The target is a DUF1840 domain-containing protein from Thiotrichales: MLVKFTSKSAASVSMFEKDAVRLMKLMGHSGTIPSAVRDKDVAEKLATLESALQGDLTDLVDDSAQSEDDEPPIPIDRRAYPLIELLRTAAATKENVSWDYASGAF

The starting design is an 86-residue minibinder: DLEEEFKNAIALLKEYAEDEKERDVIRYHGEIMKELVKEIEKHESLVKEVREVFRELIEDLKGAKKFSPASLNNAINKFADFFSRQ

Co-folded model of the target and the binder:
């Protein structure tokens, strides 16, 4: 399943549910879908997420499923990149960020 | 053929990546699009519309000759919008 993150001024971002939940928990959110971060809290959540991604990521890489055909796993900080850009824009403009499942794919 | 067109576009984008970080970001967007392509094959009414968006994406990326995560994200958003409106 895909999760779509939305703010007023940034382009929406879609990512796999498992990655979205992990990143929401790393920023100090419950991981509930749908949910939101209020405009006043976005900068703090972004800072928390950025700090967590600079820390020890070996647990995340070690738990990553090995892709078929000998491709290496993509580190969580790389998977987070489009969400971080959305959060940076929303923090700078002081906008709410909300997310829900990107429906249409059952 | 749609999957082959997609694989060729992703391979081209990886050639324009300046470092491993950009290459990994391209790979992740590619994994998302691969999942959407699998769903498109289940909905024949969507295949032509999504193929046209994909061709427009390829033309834009080839014209720029540069890594563009925004262009990839826009394409993913268009695919997701088609599914959400069904």
């Amino acid at each position: 399943m895909l999760v779509k993150f939305t703010s007023k001024s940034a382009a929406s971002v879609s990512m796999f549910e498992k990655d979205a939940v992990r990143l929401m928990k790393l920023m100090g959110h419950s991981g509930t879908i749908p949910s939101a971060v209020r405009d006043k809290d976005v900068a703090e959540k972004l800072a928390t997420l950025e700090s967590a991604l600079q820390g020890d990521l070996t647990d995340l890489v070690d738990d990553s499923a090995q892709s078929e055909d000998d491709e290496p796993p993509i580190p969580i900080d790389r998977r987070a990149y489009p969400l971080i850009e959305l959060l940076r824009t929303a923090a700078a403009t002081k906008e709410n960020v909300s997310w829900d499942y990107a429906s249409g794919a059952f | 053929d749609l999957e082959e067109e997609f694989k060729n576009a992703i391979a081209l984008l990886k050639e324009y990546a300046e470092d491993e970080k950009e290459r990994d970001v391209i790979r992740y967007h590619g994994e998302i699009m691969k999942e959407l392509v699998k769903e498109i094959e289940k909905h024949e009414s969507l295949v032509k519309e999504v193929r046209e968006v994909f061709r427009e994406l390829i033309e834009d990326l080839k014209g720029a000759k540069k890594f563009s995560p925004a262009s990839l994200n826009n394409a993913i958003n268009k695919f997701a919008d088609f599914f959400s409106r069904q």

The target site combines strands carrying Leu2, Ser14 and Phe16, helical residues Asp19, Arg78, Tyr81 and Pro82, and loops bearing Ser12, Glu71 and Ile74. The binder meets it mainly with its second and fourth helices. All structures and binding effects here are computed, not measured. Each mutant is built on, and compared with, the best design so far, called the template.

The first mutant carries Ser84→Lys, at a fourth-helix serine that only grazes the target's Ser103. Basically, the swap pushes predicted binding nowhere, and the template stays. The lysine sits near the target's Lys4, but the like charges apparently cost little at this edge.

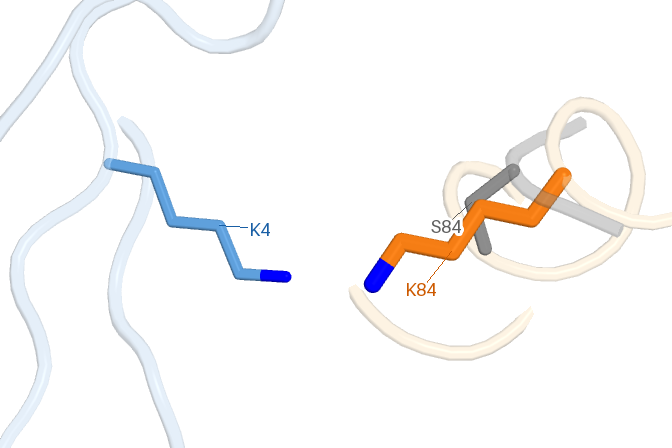
Ser84→Lys near target Lys4, with the old side chain gray, the new one orange and the target blue. In every panel, a dashed line is a polar contact in that particular model; the text follows the consensus of the predictions, so the two can differ.

Next come Lys21→Glu and Arg27→Ile in the second helix. Lys21 rests against target Arg78 and Tyr81, while Arg27 holds a target loop, forming a salt bridge with Glu71, hydrogen-bonding to the Pro72 backbone and touching Ile74. All told, this mutant is predicted to bind more weakly. Glu21 keeps only target Arg78, and Ile27 only target Ile74. Losing the polar links to the loop is a plausible cause.

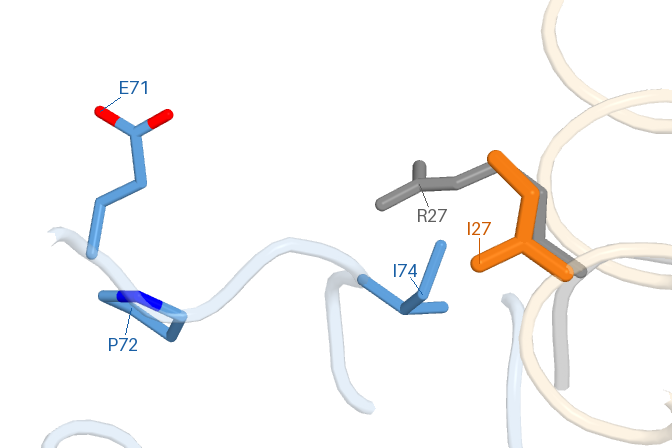
Arg27→Ile beside target Glu71, Pro72 and Ile74.

Arg27→Leu, Tyr28→Phe and Ile32→Ser change that arginine and two nearby residues. Tyr28 nestles among target Met15, Phe16, Asp19, Ile74 and Arg79, hydrogen-bonding to Asp19 and the Phe16 backbone; Ile32 touches target Leu2 and Phe16. Adding these swaps is expected to make binding far weaker. The mutant cannot be placed reliably on the target, so its contacts are unknown, but it sheds a charge, a hydroxyl and hydrophobic bulk at once.

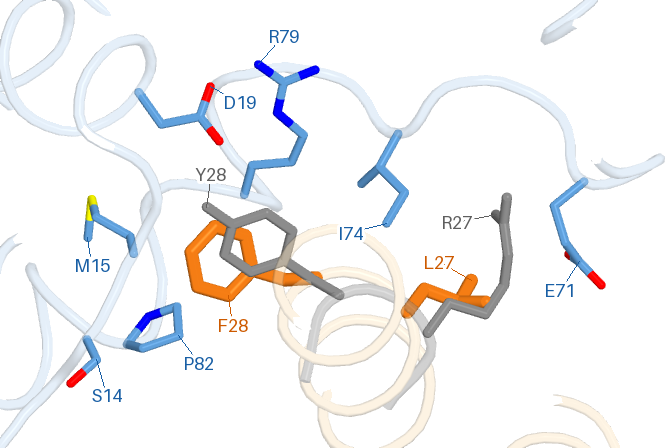
Tyr28→Phe and Arg27→Leu with target Met15, Asp19, Glu71 and Ile74.

His29→Gln, Glu31→Gln and Ile32→Val alter residues touching, respectively, the target's Pro82, its Phe16, and its Leu2 and Phe16. The computed call: better, and this becomes the template. Those contacts persist and Val32 adds target Ser14, though Lys21 leaves target Tyr81. Valine may fit the strands more neatly, but either glutamine could be responsible too.

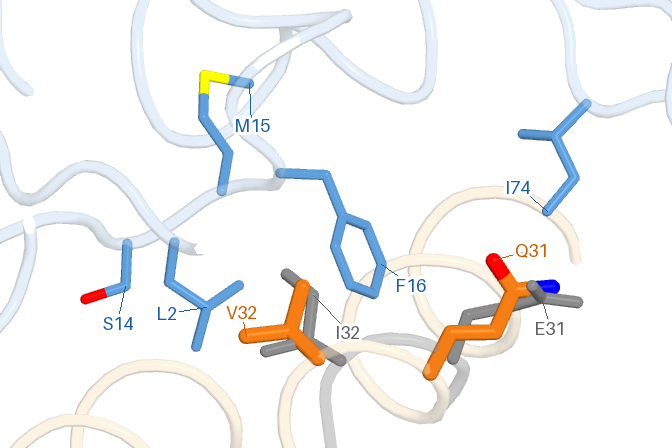
Ile32→Val and Glu31→Gln against target Leu2, Ser14 and Phe16.

Tyr28→Phe, Gln29→Asp and Asn77→Asp replace the hydrogen-bonding tyrosine, the glutamine on target Pro82, and a fourth-helix asparagine bonded to the backbone of target Ser12. Introduced together, they are a large setback for predicted binding. No trustworthy bound arrangement emerges. Phenylalanine lacks the tyrosine's hydroxyl, and the aspartates may be costly to bury.

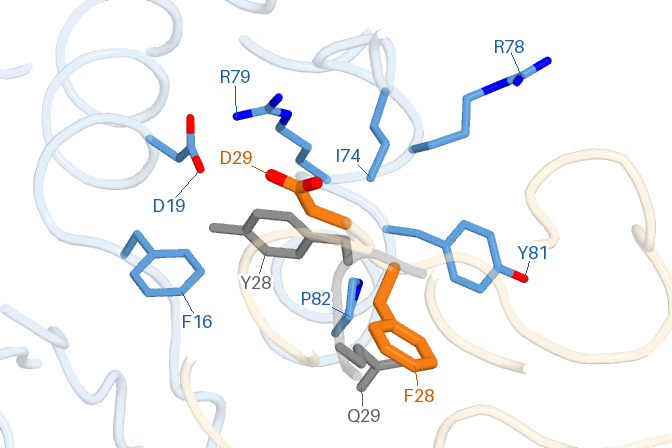
Tyr28→Phe and Gln29→Asp laid onto the template's pose, with target Phe16, Asp19 and Pro82.

In Lys21→His, Val25→Ala and Asn77→Thr, the old lysine touches target Arg78, the valine target Arg78 and Tyr81, and the asparagine target Ser12. Predicted binding after these swaps: reduced, tentatively. His21 and Thr77 preserve their contacts, hydrogen bond included, while Ala25 reaches only target Tyr81. Thinner packing there may contribute.

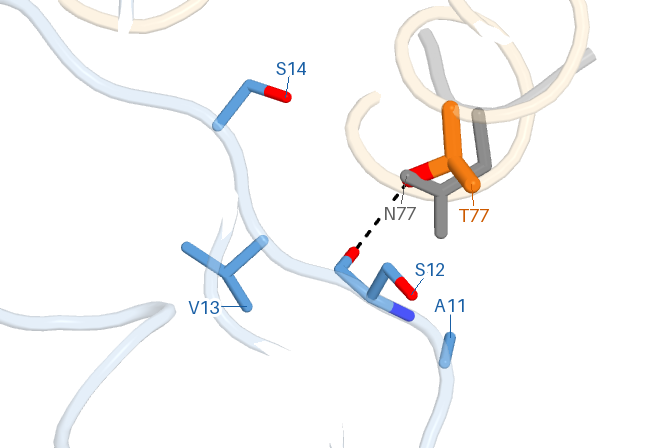
Asn77→Thr alongside target Ala11 through Ser14.

Asp24→Glu, Val25→Asn and Tyr28→Phe involve the aspartate salt-bridged to target Arg78, the valine on target Arg78 and Tyr81, and the tyrosine bonded to target Asp19. Basically, the trio pushes predicted binding sharply downward. Again the binder's placement is uncertain. All three mutants with Phe28 share this fate, which implicates the missing hydroxyl, although each carries other swaps.

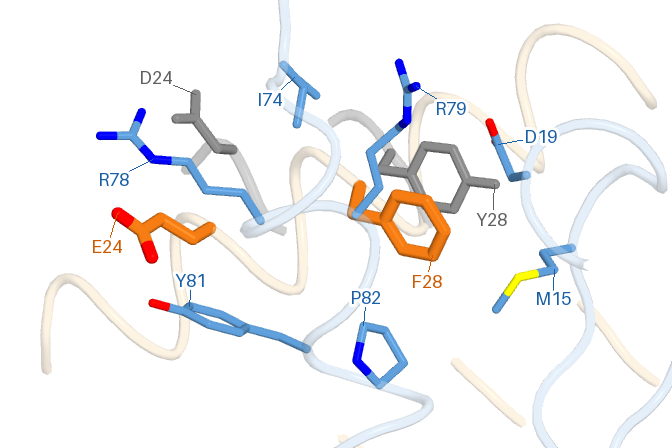
Tyr28→Phe and Asp24→Glu with target Asp19, Arg78 and Arg79.

Glu35→Ala shortens a second-helix residue lying against target Phe16 and Phe106. All told, this mutant is modelled to bind more strongly, and it becomes the template. Ala35 still touches target Phe16. A methyl group probably suits this aromatic surface better than a carboxylate, which prefers to stay in water.

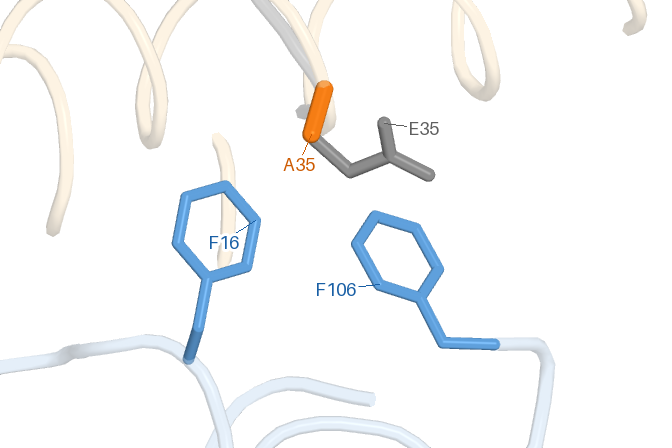
Glu35→Ala beside target Phe16 and Phe106.

Gln31→Arg and Val32→Ile change two residues over target Phe16, and Asn77→Leu changes the partner of target Ser12. Adding them should, by prediction, make binding weaker. Arg31 gains a hydrogen bond to target Ser64, and Ile32 trades target Ser14 for Met15. The Leu77 side chain cannot hydrogen-bond, and binder Lys34 loses a salt bridge to target Glu68, so the losses may outweigh the gains.

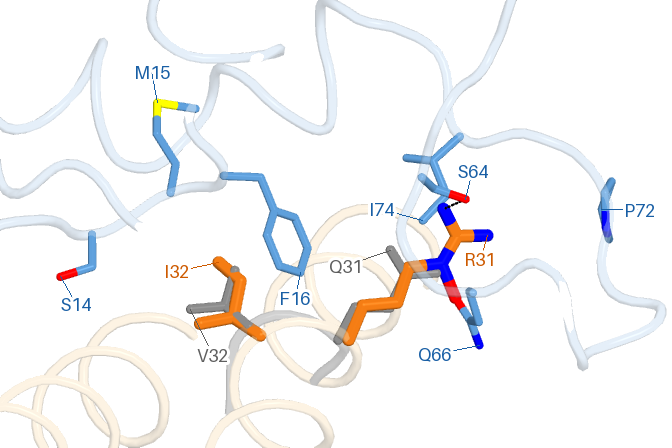
Gln31→Arg and Val32→Ile among target Met15, Phe16, Ser64 and Ile74.

Val25→Ala and Asn77→Gln revisit the contacts with target Arg78, Tyr81 and Ser12, joined by Ile76→Leu at a residue skimming target Ser14. The computed call: much worse. Ala25 again loses target Arg78, Leu76 stays marginal, and Gln77 bonds to target Ser14 instead of the Ser12 backbone. The longer amide may be a poor substitute, compounding the lost packing.

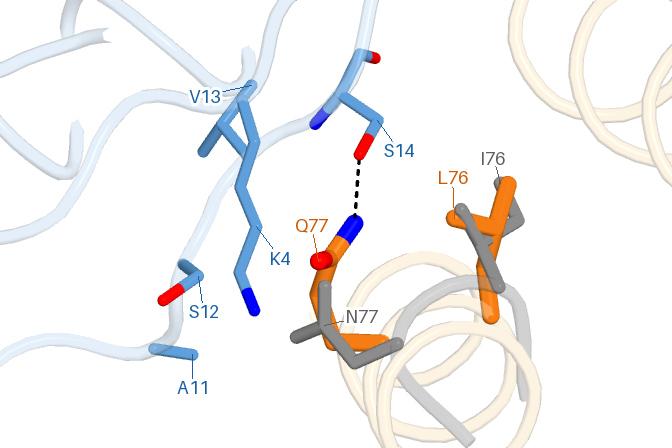
Asn77→Gln and Ile76→Leu near target Lys4, Ser12 and Ser14.

Leu36→Val and Pro69→Arg replace a leucine touching target Leu2 and Phe106 and a fourth-helix proline on target Tyr81. Introduced into this binder, the pair is a setback for predicted binding. Arg69 keeps its aromatic neighbor and adds a salt bridge to target Glu85, but Val36 hardly reaches target Leu2. An ion pair perhaps cannot repay the lost hydrophobic contact.

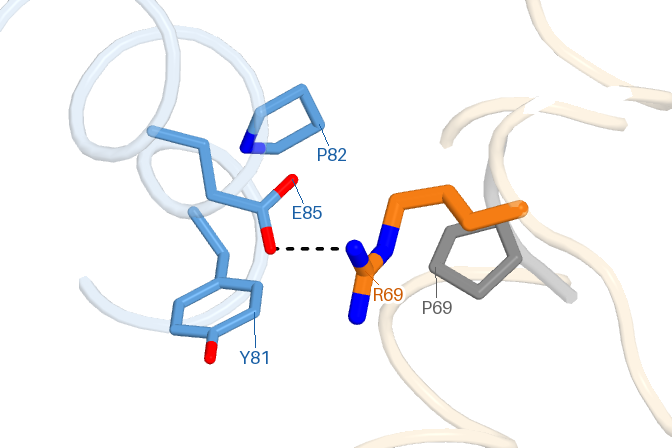
Pro69→Arg with target Tyr81, Pro82 and Glu85.

Lys7→Arg, Lys21→Asp and Gln31→Trp affect a first-helix residue without lasting target contact, the lysine on target Arg78 and the glutamine on target Phe16. Modelled binding afterward: reduced, tentatively. Yet Asp21 forms a salt bridge with target Arg78, and Trp31 adds target Gln66, Ile74 and a hydrogen bond to Glu71. These contacts do not explain the decline.

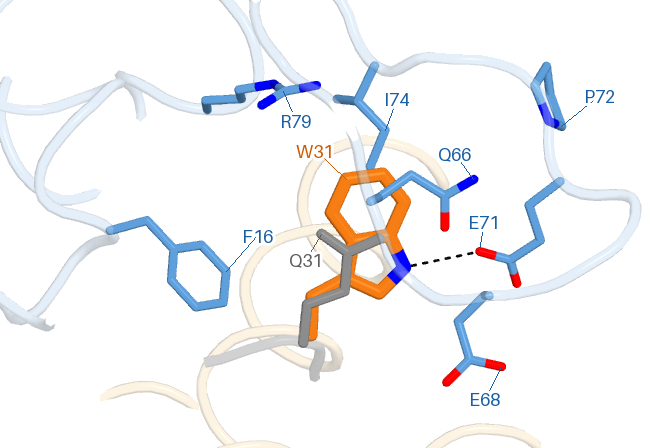
Gln31→Trp among target Phe16, Gln66, Glu71 and Ile74.

Lys14→Ser and Arg27→Leu change two residues that both form salt bridges with target Glu71. Basically, they push predicted binding downward. Ser14 makes no persistent contact, Leu27 merely brushes target Ile74, and salt bridges to target Glu68 and Lys4 disappear elsewhere. The acidic loop seems to want a positive partner.

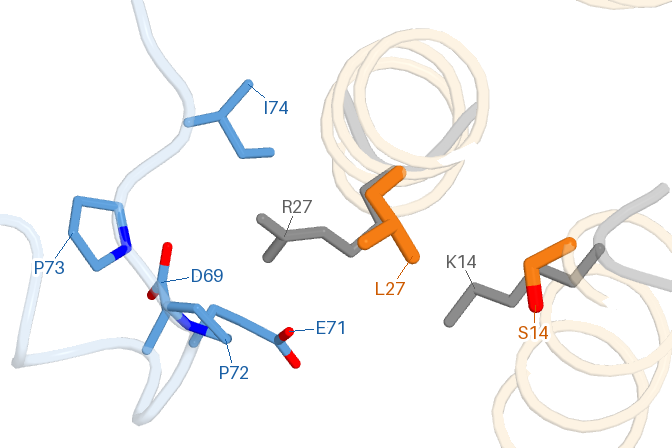
Arg27→Leu and Lys14→Ser by target Glu71, Pro72 and Ile74.

Pro69→Leu and Phe83→Leu replace the proline on target Tyr81 and a phenylalanine against target Ser103 and Phe106. All told, this mutant is predicted to bind far more strongly, and it becomes the template. Leu69 covers both Tyr81 and Pro82 of the target, while Leu83 has no stable contact. Broader hydrophobic packing at position 69 is a likely reason, though neither swap is tested alone.

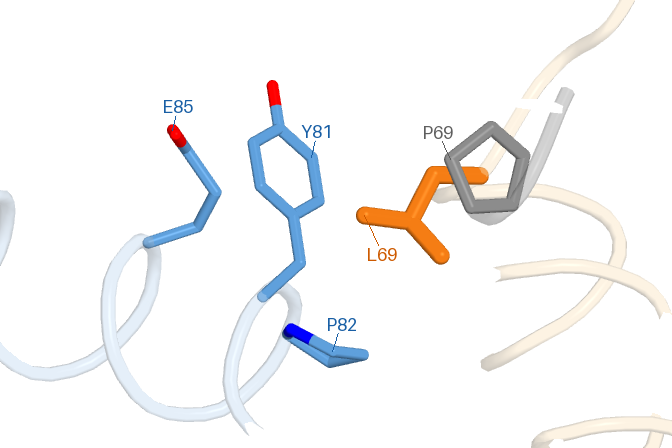
Pro69→Leu with target Tyr81, Pro82 and Glu85.

Lys21→Leu changes a lysine now lying against target Arg78 and Tyr81. Adding it is expected to leave binding about the same, so the template keeps lysine. Leucine touches the same pair, suggesting that the lysine's hydrocarbon stretch matters more than its positive charge.

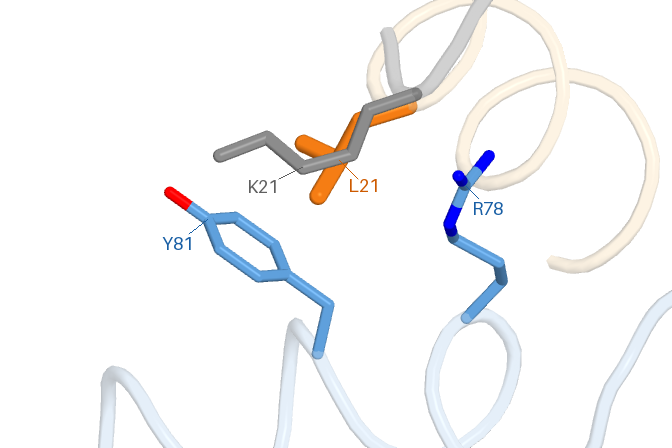
Lys21→Leu against target Arg78 and Tyr81.

Arg27→Phe changes only the arginine linked to target Glu71 and the Pro72 backbone. The computed call: much worse. The ring lies against target Pro73 and Ile74 but makes neither polar link, and binder Asn73 also loses its bond to target Ser12. As the isoleucine and leucine mutants hinted, hydrophobic contact apparently cannot replace arginine's charge and hydrogen bonding.

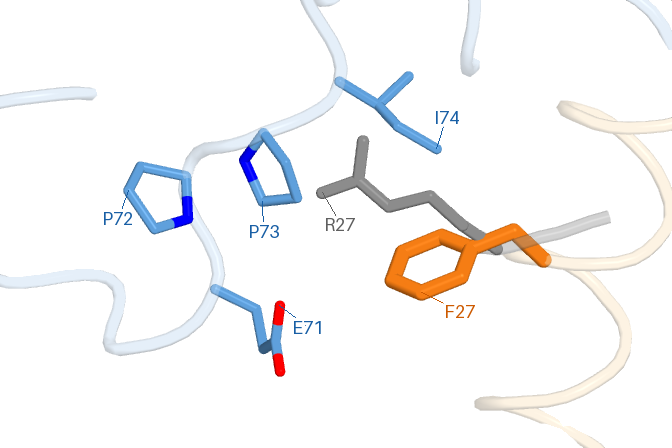
Arg27→Phe beside target Glu71 through Ile74.

The best design carries His29→Gln, Glu31→Gln, Ile32→Val, Glu35→Ala, Pro69→Leu and Phe83→Leu, and is predicted to bind far better than the start: DLEEEFKNAIALLKEYAEDEKERDVIRYQGQVMKALVKEIEKHESLVKEVREVFRELIEDLKGAKKFSLASLNNAINKFADFLSRQ

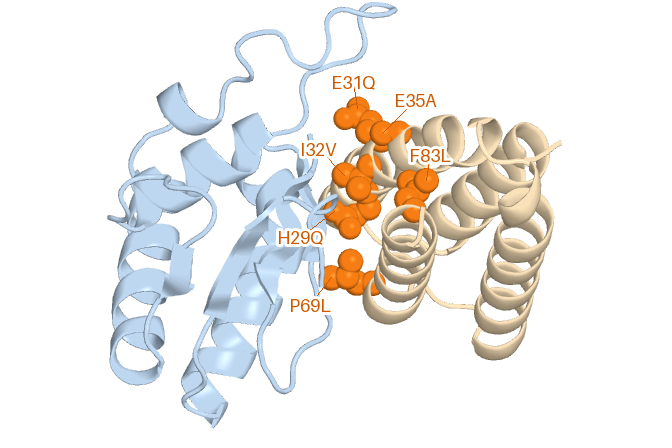
The final complex, with the target pale blue, the binder pale orange and the changed side chains as orange spheres.

The predictions favor a binder that combines specific polar anchors with well-fitted hydrophobic packing. The clearest anchor is Arg27, holding target Glu71 and the Pro72 backbone. Combined swaps also support Tyr28, bonding to target Asp19 and the Phe16 backbone, and Asn77, which joins Asn73 on the target's Ser12 backbone. Asp24 remains paired with target Arg78.

Around the target's Phe16 and Leu2, the predictions favor uncharged side chains: alanine at 35 and, less certainly, Gln31, Val32 and Leu36. Over its Tyr81 and Pro82, they favor aliphatic Val25 and Leu69 beside neutral Gln29, while position 21 accepts lysine or leucine. They argue against hydrophobic replacements at 27 and, more tentatively, against removing the hydroxyl at 28, shrinking 25 or 36, enlarging 31, or putting an acid at 21.